Mutating an antibody Fv against ribosomal silencing factor RsfS

The target is bacterial ribosomal silencing factor RsfS: MDRGQEKAISAAQAAARKKALDVTVLDVKGIFPAADYFVICSGRNANHLAAIAREVEDEIRKSRDGYFKREGIPESGWVLLDCGDVVVHIFSQEARAFYDLESLWGDSRVIFQSF

The starting Fv, with heavy chain (HC) and light chain (LC) each numbered sequentially, is: VH: EVQLVESGGGLVQPGGSLRLSCAASGFTDLFYNLNWVRQAPGKGLEWVGEIKPPEDSYTTHYAESVKGRFTISRDDSKNSLYLQMNSLKTEDTAVYYCARAGTGGLLRLFLEQQENPWGQGTTVTVSS VL: DIVMTQTPLSLSVTPGQPASISCKSSQSLPQSNDSMNLNWVLQKPGQSPQRLIYEVSNRTSGVPDRFSGSGSGTDFTLKISRVEAEDVGVYYCMQGAEGMTFGQGTKLEIK

Predicted structure:
């Protein structure tokens, strides 16, 4: 397991600890040029998205490089955490269905899924 | 799939006023810088101005040719963009397009991959 | 203020031949996360503008792979490997980092 995959799984587990819905990790190496892994999850409302984002950020801070940059806002229904080789997507359920990143990256492999 | 629809164009005399609207269908405008771009007959595309999303405090910027005469506003609860045009001149005659530009570094990439950021345009004719 | 300068302003191409359009910005475009907000836009006769290329080199969905973008710093290029009749129109480079500033346009015609 490479360091990017370990970081992606740690972020996914942090999201799950905050009760994020449908946490999925995709391997996008060779498919998306700016990253190797996506972590995709959902929250129930803007406050929940914010709580998930904070927990994931705290987890990323524990990693050796600790780098992340937040984009988007919870009220928009999409918070993106750019962690370098890992990108975390925290969606409202409506935004996740609308943008449907999982279908757009159809050649990606699922390496983690929560319930 | 987001569709941008401009409206409110028409014929107006020099010195007059006109208000254009742009409605977005689809999800939300909250990720976007919203822009007006115009094209005079037989000419190229010319940026008119922008209004930033709420995370950047709705800050506006205008091309020098329209400063003081045009005002851009947005109503994100209606996914709508507006252009108030006052003191119109014949050189303001153009097709007016609304255009969206994604905000952020990486989020913009995901938004721009899938979308044509342009509407169909609405025509403004300033003539005596 | 960022000024975008295109060359050539007019291009007449035999079908099947390559075409190349240059765009220069008056200053380096801001770069974030290895991306620059440099776009290529096509306006076909009688149509609204449509984006071909975003972030210097990425094709918008549905754009044929005969279109490619490249460049860095202040110098950017759009290439069409084999021009087809449907490619006629006016091509604009556009920076989106500070407003939306366009080049003058390059009219592509078939000869």
């Amino acid at each position: 397991m490479d360091r990017g995959q370990e970081k992606a799984i740690s972020a996914a587990q942090a999201a799950a600890r905050k009760k994020a819905l449908d946490v999925t990790v995709l391997d996008v190496k060779g498919i998306f040029p700016a990253a190797d892994y996506f972590v995709i999850c959902s929250g129930r409302n803007a406050n929940h998205l914010a709580a998930i984002a904070r927990e994931v950020e705290d987890e990323i801070r524990k990693s050796r490089d600790g780098y992340f940059k937040r984009e988007g806002i919870p009220e928009s229904g999409w918070v993106l955490l750019d962690c370098g080789d890992v990108v975390v997507h925290i969606f409202s359920q409506e935004a996740r269905a609308f943008y449907d990143l999982e279908s757009l990256w159809g050649d990606s492999r699922v390496i983690f899924q929560s319930f | 799939e987001v569709q941008l629809v401009e409206s409110g164009g028409g014929l107006v005399q020099p010195g007059g006023s006109l208000r254009l609207s742009c409605a977005a269908s689809g999800f939300t405008d909250l990720f976007y810088n919203l822009n007006w771009v115009r094209q005079a007959p037989g000419k190229g595309l010319e940026w008119v101005g922008e209004i930033k999303p709420p995370e950047d405090s709705y800050t506006t910027h205008y091309a020098e040719s329209v400063k003081g005469r045009f005002t851009i506003s947005r109503d994100d609860s209606k996914n709508s963009l507006y252009l108030q045009m006052n003191s119109l001149k014949t050189e303001d005659t153009a097709v007016y397009y609304c255009a969206r530009a994604g905000t952020g570094g990486l989020l913009r990439l995901f938004l721009e991959q899938q979308e044509n950021p342009w509407g169909q345009g609405t025509t403004v004719t300033v003539s005596s | 203020d960022i000024v975008m300068t295109q060359t050539p302003l007019s291009l007449s191409v035999t079908p099947g031949q390559p075409a190349s359009i240059s765009c220069k910005s008056s200053q380096s475009l801001p770069q974030s996360n290895d991306s620059m907000n440099l776009n290529w836009v096509l306006q076909k006769p009688g149509q609204s503008p449509q984006r071909l290329i975003y972030e210097v080199s990425n094709r918008t969905s549905g754009v044929p792979d005969r279109f490619s973008g490249s460049g860095s710093g202040t110098d950017f290029t759009l290439k069409i490997s084999r021009v087809e009749a449907e490619d006629v129109g006016v091509y604009y480079c556009m920076q989106g980092a500070e407003g939306m500033t366009f080049g003058q346009g390059t009219k592509l015609e078939i000869k």

All structures, and every rise or fall in binding, are computed predictions that no measurement has confirmed.

The first step makes HC L30M and P54L, and predicted affinity increases. HC Met30 rests against target Ser76, as the leucine did. HC Pro54 had no lasting contact, whereas HC Leu54 reaches target Ile73. This new hydrophobic pairing is a plausible source of the gain, though neither mutation is tested alone. Both are carried forward.

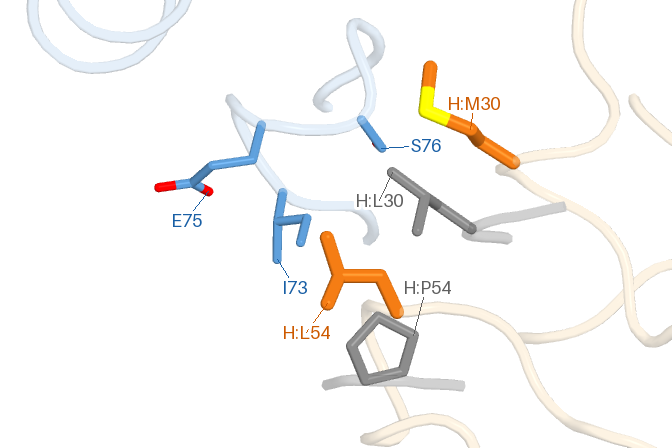
HC L30M and P54L beside target Ile73, Glu75 and Ser76, with old side chains gray, new ones orange and target residues blue. Here and below, any dashes link polar atoms that lie close in one sampled model; the text counts only contacts that most of the models share.

The next step combines HC L54I and F110L with LC N33G, and ranks far lower than the best design so far. HC Phe110 sat among target Phe32, Phe38, Trp78, Leu80, His89 and Leu101. Leucine keeps only the two phenylalanines and adds Trp105, suggesting that it underfills this largely aromatic pocket. HC Ile54 only grazes target Ile73, and LC Gly33 gives up a faint contact with target Asp82.

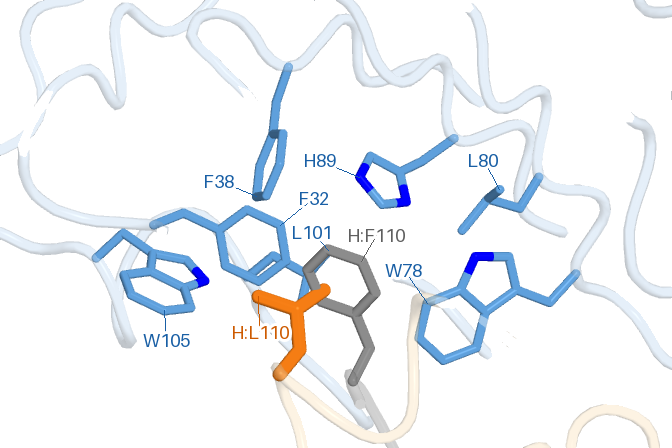
HC F110L among target Phe32, Phe38, Trp78, His89 and Trp105.

Together, HC L106I, F110L and Q113K, all in CDR-H3, are predicted to be harmful. HC Ile106 retains the leucine's partners, and HC Lys113 still lies against target Trp105. The clearest change is at HC Leu110, which loses target Leu80, His89 and Leu101, again pointing to an incompletely filled pocket.

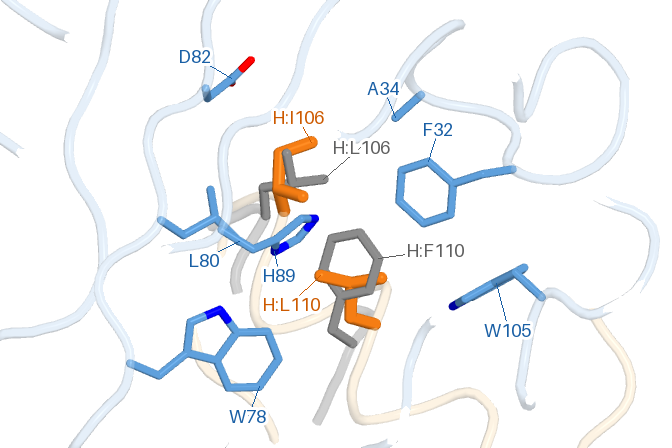
HC F110L and L106I near target Phe32, Trp78, Leu80 and Trp105.

With HC F31T, E55I and Q114F, the Fv is expected to be a much weaker binder. In CDR-H1, the small threonine loses all that HC Phe31 touched: target Ser76, Gly77, Trp78 and Tyr99. In CDR-H2, isoleucine cannot replace the hydrogen bond from HC Glu55 to the backbone of target Gly72. HC Phe114 adds target Leu104, apparently too little to compensate.

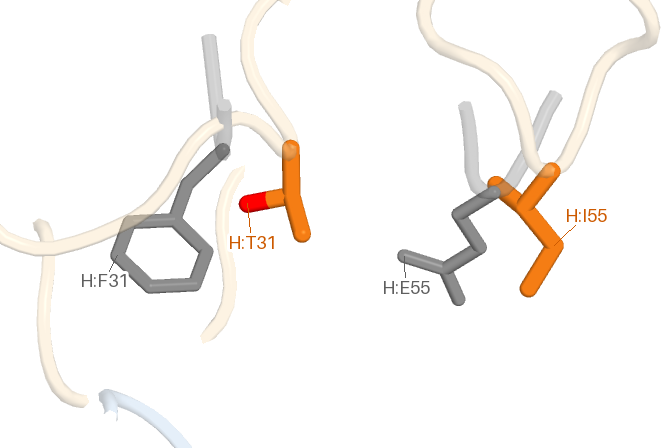
HC F31T and E55I, with the old binder laid onto the new pose.

Pairing HC L106I with Q113N decreases predicted affinity sharply. HC Ile106 trades target Phe32 and Val87 for Ala34, and HC Asn113, one carbon shorter than glutamine, no longer reaches target Trp105. HC Phe31 also loses target Gly77 and Tyr99, so the cost may be spread over two loops.

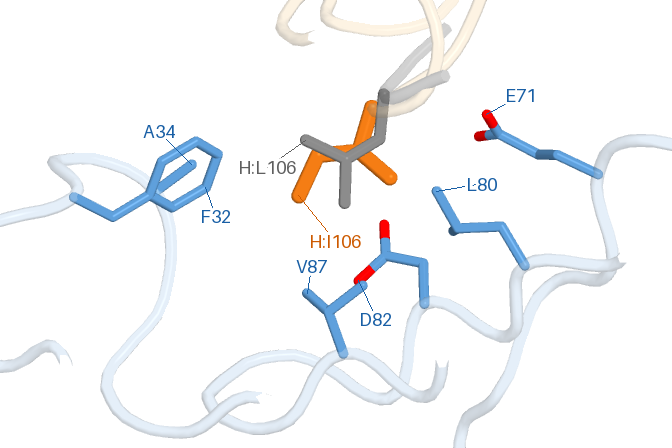
HC L106I near target Phe32, Ala34, Leu80 and Val87.

The following step makes HC L106I and F110L and is predicted to be very damaging. The Fv shifts on the target, HC Ile106 lacks the backbone hydrogen bond to target Glu71, and HC Leu110 loses target Trp78, Leu80, His89 and Leu101. The same pair fared less badly alongside HC Q113K, which suggests that its cost depends on the rest of the loop.

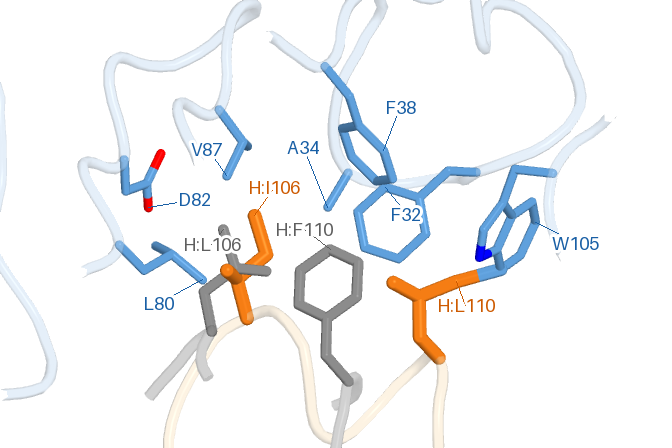
HC L106I and F110L with target Phe32, Phe38, Leu80 and Trp105.

A variant carrying HC F27M and L106V ranks far lower. HC Met27 keeps target Phe98 and adds Glu94 and Ala95. The shorter HC Val106 keeps target Leu80 and Asp82 but misses Phe32 and Val87, and neighboring HC Gly105 loses its backbone hydrogen bond to target Glu71. Valine may be too small for this hydrophobic patch.

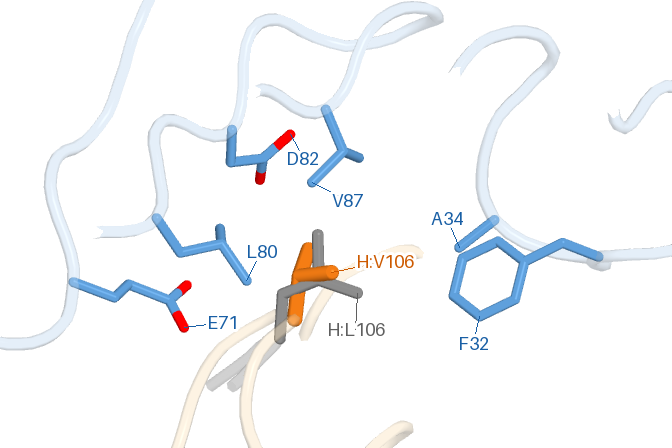
HC L106V near target Phe32, Glu71, Leu80 and Val87.

Next come HC Y32D and G104I with LC N33I, a combination predicted to be strongly harmful. The original residues only brushed target Tyr99, Glu71 and Asp82, respectively, so their direct contacts explain little. However, HC Gly105 again loses its bond to target Glu71, and HC Gln113 leaves target Trp105. Replacing a flexible glycine with a branched residue may distort CDR-H3.

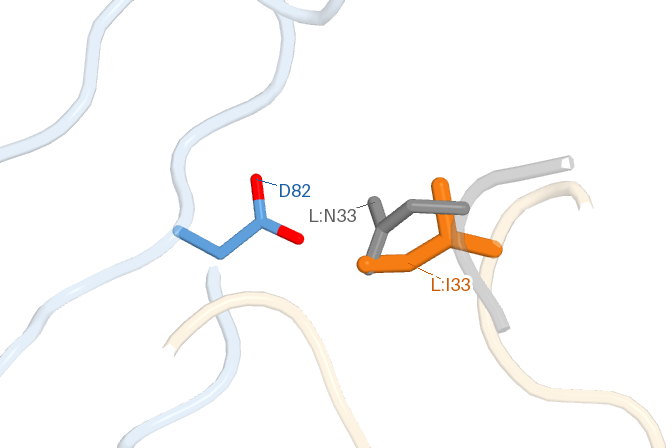
LC N33I beside target Asp82.

When HC F27H and E55Y are introduced, predicted affinity decreases greatly. HC His27 gives up the phenylalanine's contact with target Phe98. HC Tyr55 lies against target Ser76 and lacks the glutamate's hydrogen bond to target Gly72. The Fv settles into a different position, perhaps because two separate attachment points are disturbed at once.

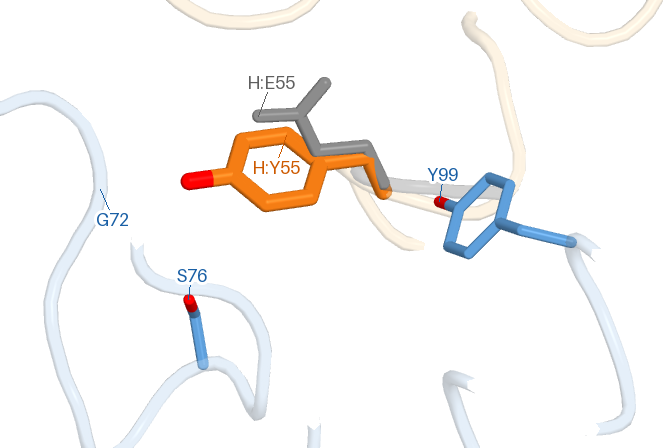
HC E55Y with target Gly72, Ser76 and Tyr99, the old binder laid onto the new pose.

The set of HC F31L, HC Q113K and LC N33D is predicted to be tolerated, ranking about level with the best design so far. HC Leu31 loses target Gly77 and Tyr99 but, unlike threonine, holds Ser76 and Trp78, which may be the contacts that matter. HC Lys113 leaves target Trp105, and LC Asp33 makes no stable contact. This variant is not carried forward.

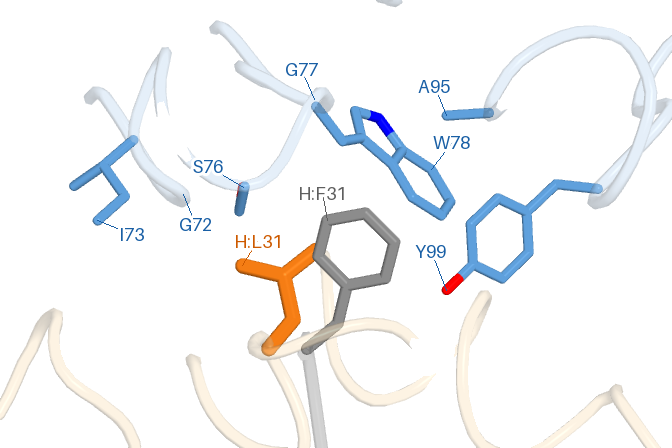
HC F31L among target Ser76, Gly77, Trp78 and Tyr99.

Combining HC T28N, F31L and L106I increases predicted affinity greatly. HC Thr28 only skimmed target Tyr99, whereas the amide of HC Asn28 hydrogen-bonds to the backbone of target Ser76. HC Leu31 touches target Gly72, Ser76 and Trp78, and HC Met30 gains target Glu75. HC Ile106 exchanges target Val87 for Ala34 and keeps its backbone bond to Glu71. Since the other two mutations have appeared without a gain, HC T28N is a likely contributor, but no variant isolates it. All three join the best design so far.

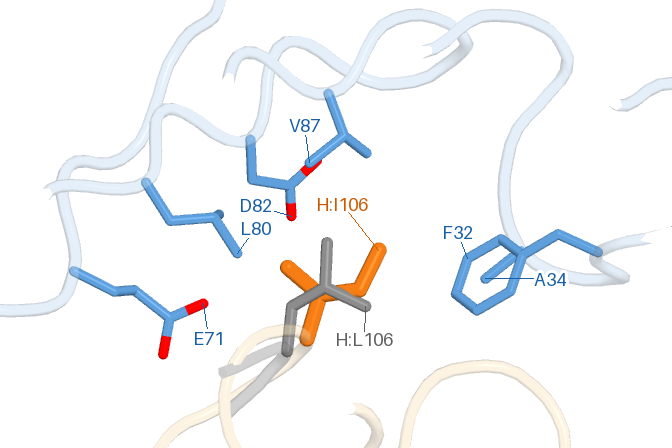
HC L106I with target Phe32, Ala34, Glu71, Leu80 and Asp82.

On this new background, HC L109K and F110L give what is expected to be a weaker binder. HC position 109 is at the edge of the interface with either side chain. HC Leu110 keeps target Phe32, Trp78 and Leu101 but loses Phe38, Leu80, His89 and Trp105, making the missing ring the likelier cause.

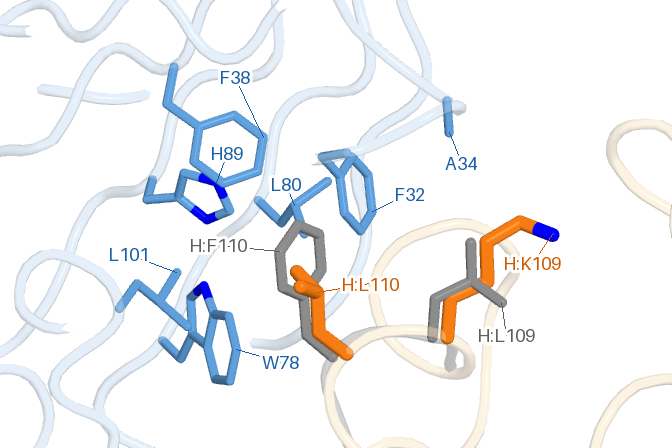
HC F110L and L109K near target Phe32, Ala34, Phe38 and Trp78.

The step with HC F110Y and Q113D ranks far lower. HC Tyr110 keeps every pocket contact except target Trp105, which HC Asp113 also loses. Farther away, HC Val2 leaves target Phe98, and HC Phe27 leaves target Glu94 and Ala95. A hydroxyl in a nonpolar pocket could be costly, as could a short, charged side chain near the tryptophan, but the two effects cannot be separated.

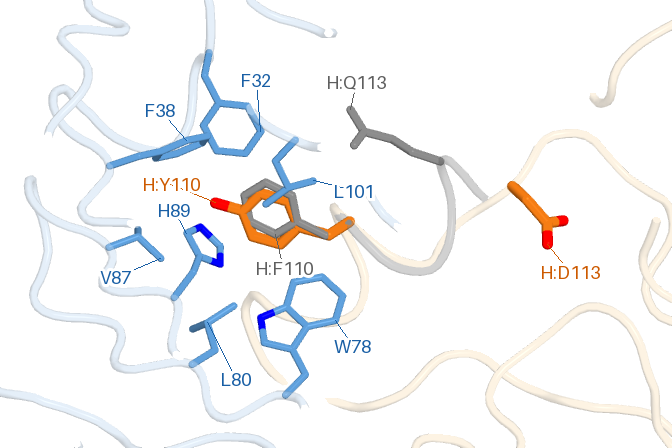
HC F110Y and Q113D with target Phe32, Phe38, Trp78 and His89.

The mutations HC E55D and L107I are jointly predicted to be harmful. HC Ile107 preserves the leucine's contacts with target Glu71, Trp78 and Leu80. HC Asp55 touches target Ile73 but no longer bonds to the Gly72 backbone, probably because it is too short. The hydrogen bond from HC Asn28 to target Ser76 also disappears.

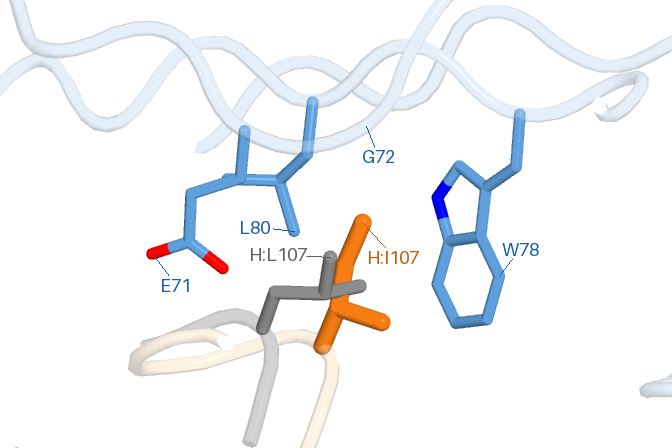
HC L107I beside target Glu71, Gly72, Trp78 and Leu80.

With HC L107R and F110L, predicted affinity decreases. HC Arg107 still lies along target Trp78 and Leu80, and adds a hydrogen bond to the Trp78 backbone. HC Leu110 loses target Leu80, His89, Leu101 and Trp105. The extra bond seems not to repay the looser packing, and a charge among nonpolar residues may carry its own cost.

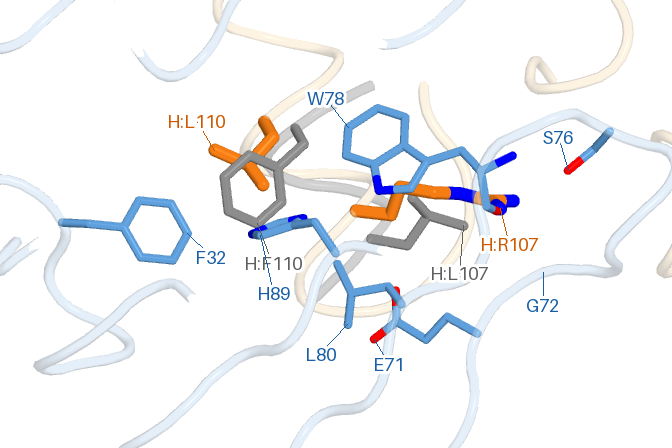
HC F110L and L107R near target Glu71, Trp78, Leu80 and His89.

The best design overall carries HC T28N, L30M, F31L, P54L and L106I. It ranks far higher than the start, and its interface is predicted with confidence. Its sequence is: VH: EVQLVESGGGLVQPGGSLRLSCAASGFNDMLYNLNWVRQAPGKGLEWVGEIKPLEDSYTTHYAESVKGRFTISRDDSKNSLYLQMNSLKTEDTAVYYCARAGTGGILRLFLEQQENPWGQGTTVTVSS VL: DIVMTQTPLSLSVTPGQPASISCKSSQSLPQSNDSMNLNWVLQKPGQSPQRLIYEVSNRTSGVPDRFSGSGSGTDFTLKISRVEAEDVGVYYCMQGAEGMTFGQGTKLEIK

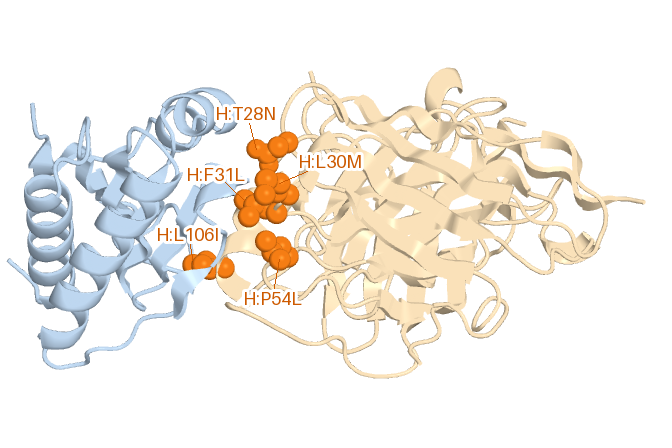
The final complex, with the target pale blue, the binder pale orange and the side chains that differ from the start as orange spheres.

For RsfS, the predictions favor a hydrophobic CDR-H3 held by backbone hydrogen bonds from HC positions 105 to 107 to target Glu71. They favor phenylalanine at HC 110, in the pocket around target Phe32, Phe38 and Trp78, with isoleucine or leucine at HC 106 and leucine at HC 107 covering target Leu80. Around this core, the preferred design puts nonpolar side chains at HC 27, 30, 31 and 54, against target Phe98, Ser76, Trp78 and Ile73, respectively. It also uses HC Asn28 and Glu55 to hydrogen-bond to the target backbone, and HC Gln113 to reach target Trp105.

The predictions disfavor leucine or tyrosine at HC 110, valine at HC 106, threonine at HC 31, shorter side chains at HC 113, and the replacements tried for HC Phe27, Glu55 and Gly104. Each of these mutations came with others, so its individual cost remains an inference.